Tuning a nanobody against ribosomal protein bL12

The target is the large ribosomal subunit protein bL12, and the binder is a 126-residue nanobody. All structures and outcomes here are computed rather than measured, reflecting how a prediction model judges each variant's interface.

Target sequence: MSNIESIVEKLSSLTLLQAAELSKRLEEEWGVSAAAPVAVVASAAGESAAAVAEKTEFEVFLEGFDAKKKISVIKEVRAITELGLKEAKDFVESAPKSLKTGVSKDEAEELKKKLEAAGATIILR

Starting nanobody: QVQLVESGGGLVQAGGSLRLSCAASGRTSSIKAMGWFRQAPGKEREIVGAIHWRFGITYYADSVRGRVTISRDYAQNTVYLQMNSLKPEDTAVYYCAAARTAKYLGRGDPSYYDYWGQGTQVTVSS

Residues are numbered sequentially along each chain, not by an antibody scheme. The starting design grips the target with two loops, CDR2 and CDR3. In CDR2, His52 hydrogen bonds to the backbone of target Thr81 and rests against Leu83. Phe55 nestles among the target's Ile80, Thr81, Leu99 and Lys100, while Ile57 leans on target Phe91. The backbone of binder Thr58 hydrogen bonds to target Lys97, and binder Arg54 sits near a like charge, target Lys100.

In CDR3, Lys103 makes a backbone-to-backbone hydrogen bond with target Gly84, Leu105 lies against target Leu83, and Arg107 forms a salt bridge with target Glu87. Each candidate makes one change to the best design so far, which we call the template, and is compared with it.

1. The G56D variant, changed in CDR2, is predicted to gain affinity for the target. Glycine makes no lasting contact here. Aspartate forms a backbone-to-backbone hydrogen bond with target Leu99 and hydrogen bonds to both the backbone and side chain of target Thr101. A short carboxylate is a good acceptor, and it probably helps fasten the loop to this target strand. G56D joins the template.

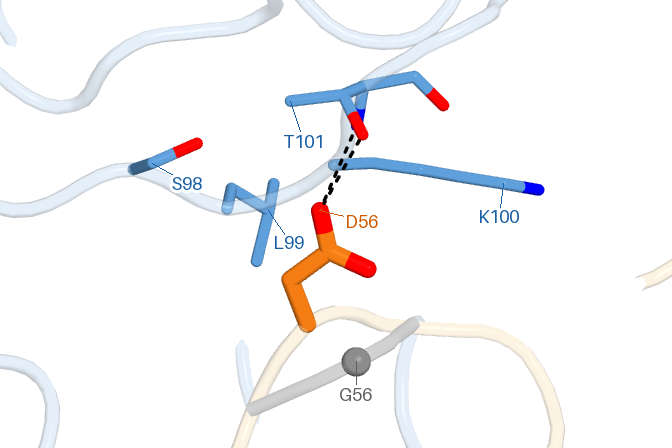
G56D beside target Ser98, Leu99, Lys100 and Thr101, with the old side chain in gray, the new one in orange and target residues in blue. The close-ups each come from a single predicted structure, whose polar contacts are dashed; the discussion ignores those that don't recur across predictions.

2. Our calculations indicate that S29F, in CDR1, is about neutral toward complex formation. Neither the small serine nor the bulky phenylalanine keeps hold of the target, so the added greasy surface apparently has nothing to bury itself against. The template keeps Ser29.

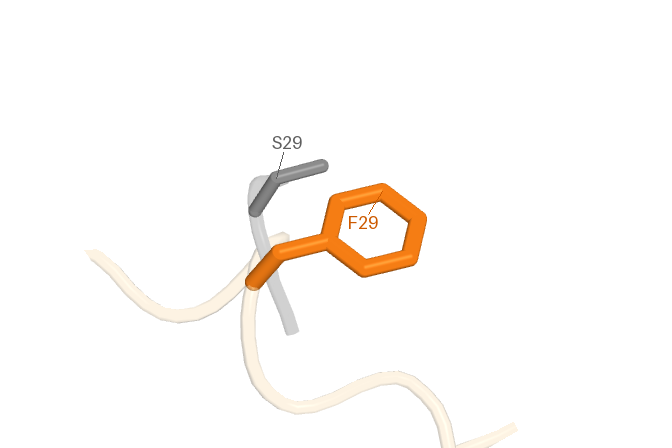
S29F, with no target residue near enough to be drawn.

3. Should the binder carry R107Y in CDR3, its affinity is expected to fall. Arginine pairs its positive charge with target Glu87, whereas tyrosine only rests against that residue. The backbone bond from binder Lys103 to target Gly84 disappears too. A neutral ring seems a poor substitute for the salt bridge, and Arg107 stays.

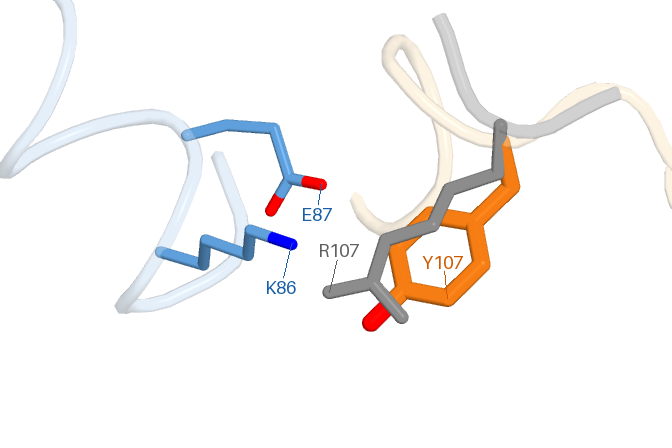
R107Y with target Lys86 and Glu87.

4. Bearing the L105D change in CDR3, the binder is predicted to bind much less strongly. Leucine makes a hydrophobic contact with target Leu83. Aspartate gives that up and merely grazes target Lys86 and Glu87, and the bond between binder Lys103 and target Gly84 is again lost. A charged group is costly to strip of water, which likely makes it a bad match for this oily spot. The template keeps Leu105.

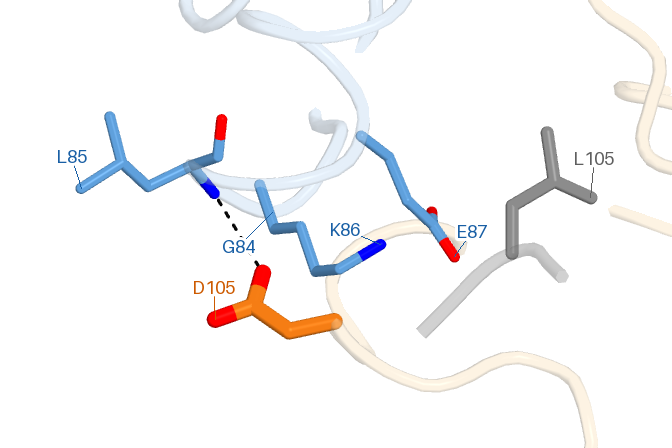
L105D with target Gly84, Leu85, Lys86 and Glu87, the old binder overlaid on the new pose.

5. Our model suggests that G106S, in CDR3, enhances recognition of the target. Glycine has no stable partner here, but serine fits against target Glu87 and hydrogen bonds to it through both backbone and side chain. A small hydroxyl donor suits a carboxylate, and plausibly reinforces the neighboring salt bridge from binder Arg107. G106S is carried forward alongside G56D.

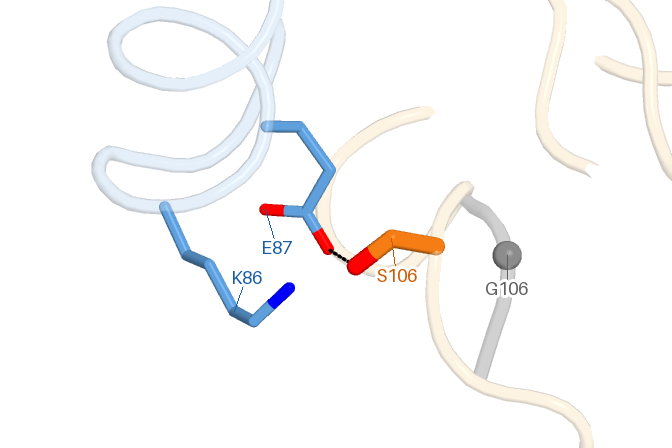
G106S with target Lys86 and Glu87, the old binder overlaid on the new pose.

6. The R27F variant, changed in CDR1, is predicted to keep roughly the template's affinity. Trading a positive charge for an aromatic ring is a big chemical step, but neither side chain engages the target consistently, which probably explains the indifference. Arg27 remains.

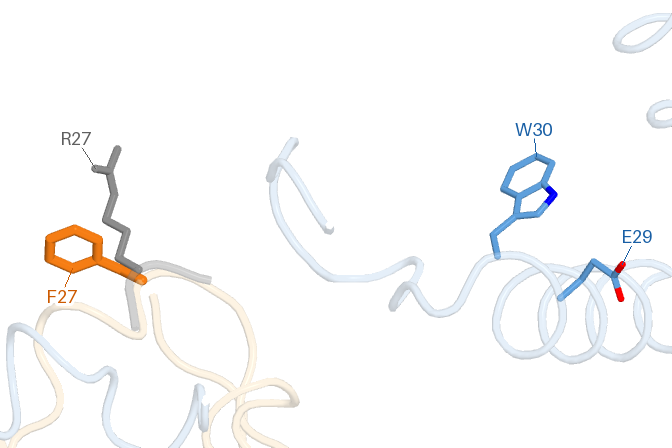
R27F with target Glu29 and Trp30.

7. By our calculations, S30K in CDR1 neither favors nor disfavors the complex appreciably. Lysine could in principle pair with an acidic target residue, yet like the serine it replaces, it settles on no partner. The change is not kept.

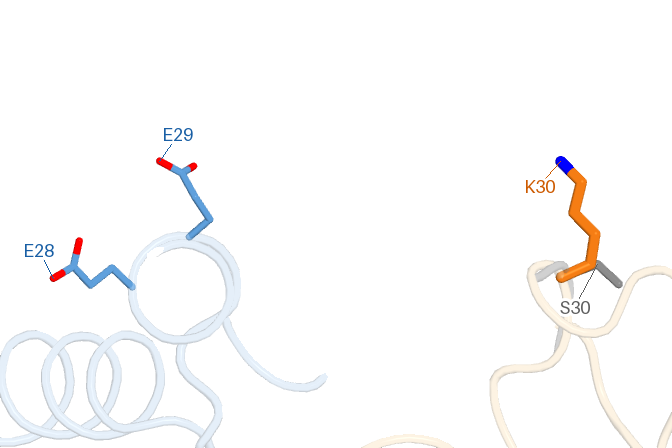
S30K with target Glu28 and Glu29.

8. Should the binder carry S29F now that Ser106 is in place, its affinity is expected to hold about steady. As before, neither residue makes a dependable contact with the target, and the template is unchanged.

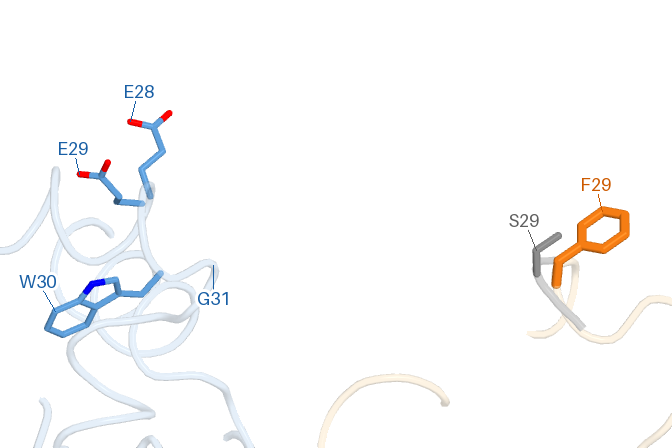
S29F with target Glu28, Glu29, Trp30 and Gly31.

9. With Y59L in CDR2, the binder is predicted to bind less strongly. In the current template, Tyr59 hydrogen bonds to the backbone of target Glu87 and lies against Glu87 and Asp90 on their helix. Leucine retains none of this. It is shorter and has no hydroxyl, so it likely can neither reach the helix nor bond to it. Tyr59 stays.

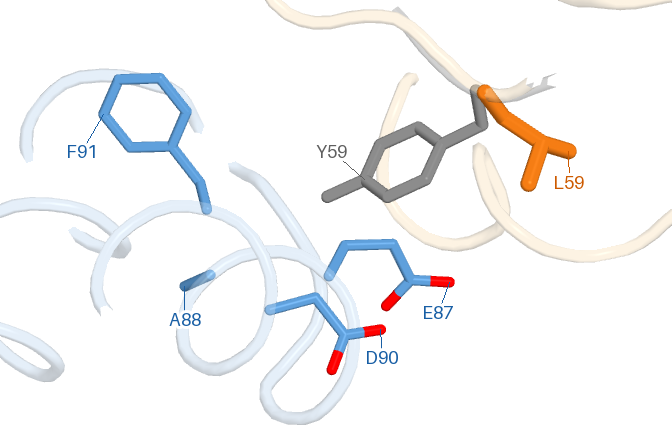
Y59L with target Glu87, Ala88, Asp90 and Phe91.

10. The model suggests that L105M, in CDR3, improves recognition of the target. Methionine sits against target Leu83 just as leucine does, and binder Arg107 gains a contact with target Lys86. Unlike the aspartate tried earlier, methionine preserves the hydrophobic pairing. Its flexible, unbranched chain may let the loop settle more snugly, though the contacts alone do not establish that. L105M joins G56D and G106S in the template.

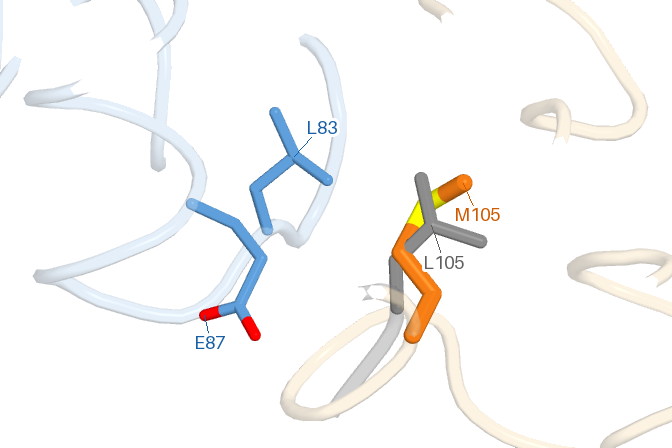
L105M with target Leu83 and Glu87.

11. The Y59I variant is predicted to lose a great deal of affinity. Tyrosine's backing against target Glu87 and its hydrogen bond to that residue's backbone both vanish, and isoleucine puts nothing in their place. As with leucine, hydrophobic bulk alone appears insufficient. The contacts do not explain why this drop is larger, and the two changes are made on different templates. Tyr59 is retained.

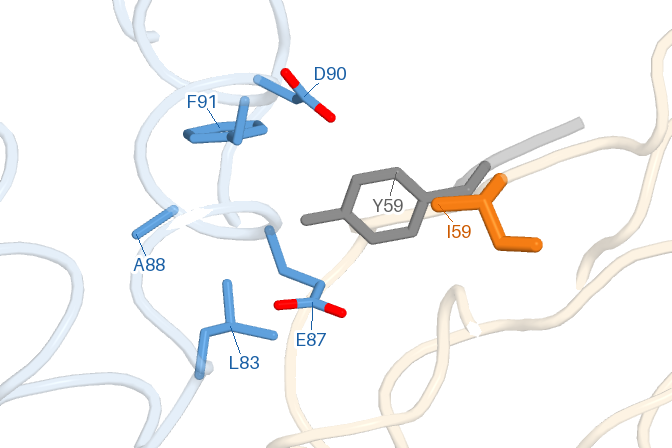
Y59I with target Leu83, Glu87, Ala88, Asp90 and Phe91.

12. Our calculations indicate that K103R, in CDR3, is roughly neutral toward binding. The backbone hydrogen bond to target Gly84 survives, as one might expect of a bond that uses no side-chain atoms. Arginine adds some contact with Gly84 but also comes near the positive charge of target Arg78, and the two effects may cancel. The template keeps Lys103.

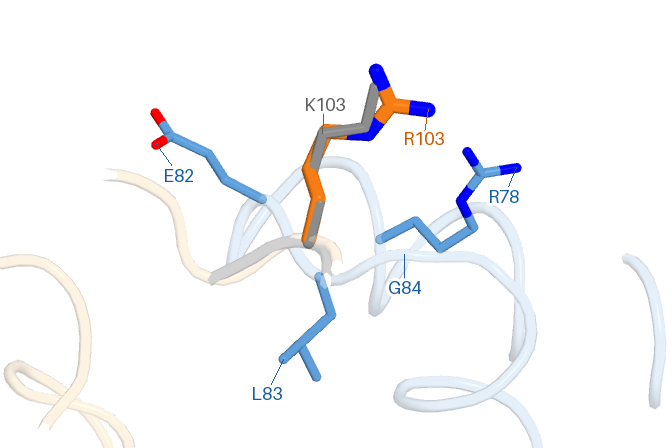
K103R with target Arg78, Glu82, Leu83 and Gly84.

13. Should the binder carry T101S in its CDR3, its predicted affinity stays about level. The change removes a methyl group from a residue that has no regular contact with the target in either form. Elsewhere, binder Ile57 loses touch with target Thr81, at no evident cost. The binder keeps its threonine.

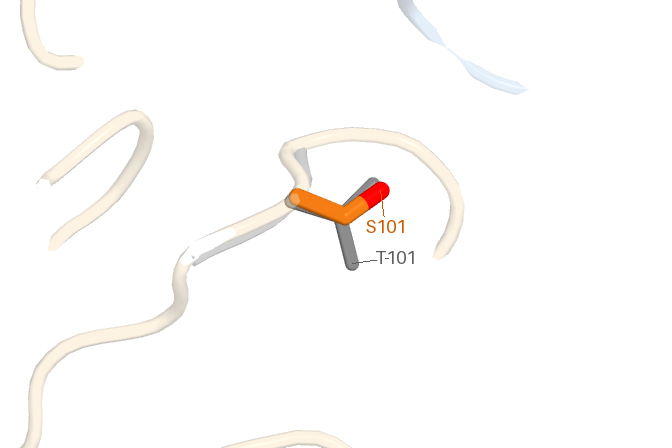
T101S in the binder, with no target residue near enough to be drawn.

14. Bearing S29F on the template that now includes Met105, the binder is predicted to bind with essentially unchanged strength. Phenylalanine again finds no lasting foothold where serine has none, so Ser29 remains.

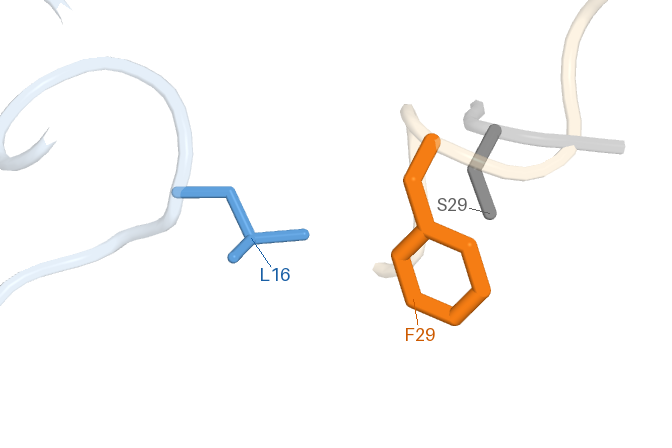
S29F with target Leu16.

15. Our model suggests that Y59R severely hinders recognition of the target. Arginine is long and can donate hydrogen bonds, and target Glu87 and Asp90 offer opposite charges, yet it forms no steady contact. Tyrosine's interactions with Glu87 are lost, as is the contact between binder Arg107 and target Lys86. Taken with leucine and isoleucine, this suggests that the site depends on a rigid ring holding a hydroxyl in the right place. Tyr59 stays.

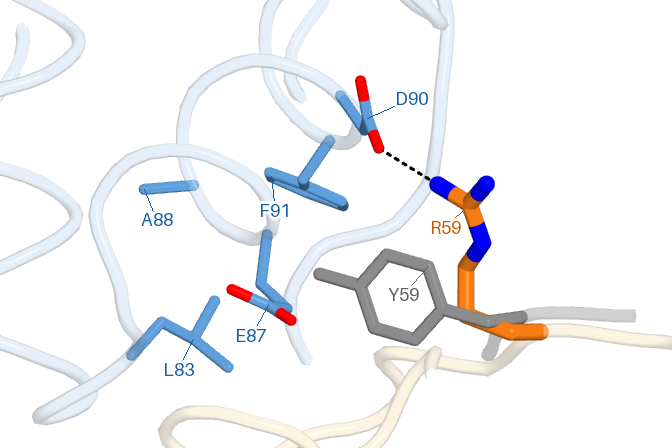
Y59R with target Leu83, Glu87, Ala88, Asp90 and Phe91.

The best design overall is candidate 10, which carries G56D, G106S and L105M. It is predicted to bind far better than the starting nanobody, and its interface is modelled with confidence.

Final nanobody: QVQLVESGGGLVQAGGSLRLSCAASGRTSSIKAMGWFRQAPGKEREIVGAIHWRFDITYYADSVRGRVTISRDYAQNTVYLQMNSLKPEDTAVYYCAAARTAKYMSRGDPSYYDYWGQGTQVTVSS

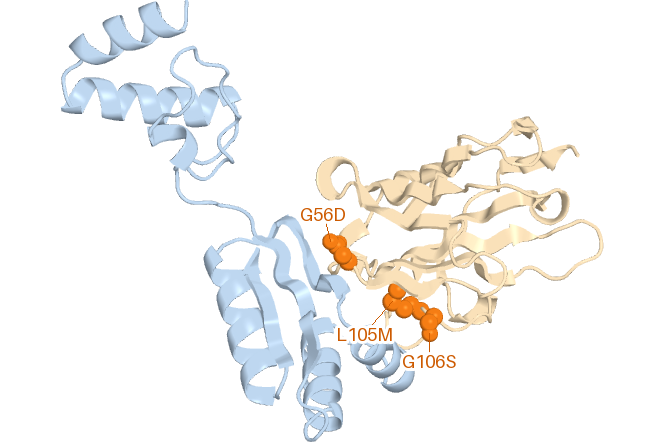
The whole final complex, with the target in pale blue, the binder in pale orange and the side chains that differ from the start as orange spheres.

So what does bL12 want from a binder? The predictions favor a hydrophobic center with well-placed polar groups on either side. Binder His52, Phe55 and Ile57 together cover the target's Ile80, Thr81, Leu83, Phe91, Leu99 and Lys100, although none of the three is varied here. Position 105 adds to that center at target Leu83 and favors a nonpolar side chain, with methionine ahead of leucine.

On one side, the target strand from Leu99 to Thr101 favors a short hydrogen-bond acceptor, aspartate, at binder position 56. On the other, target Glu87 gathers three binder partners: tyrosine at 59 to bond to its backbone, serine at 106 to hydrogen bond to its side chain, and arginine at 107 to pair with its charge. Binder position 103 reaches target Gly84 through its backbone and accepts either lysine or arginine.

The predictions argue against putting a negative charge at binder position 105, trading the Arg107 salt bridge for an aromatic contact, or replacing Tyr59 with an aliphatic or basic residue. They show little to gain from the changes tried at binder positions 27, 29, 30 and 101, none of which takes a steady hold on the target.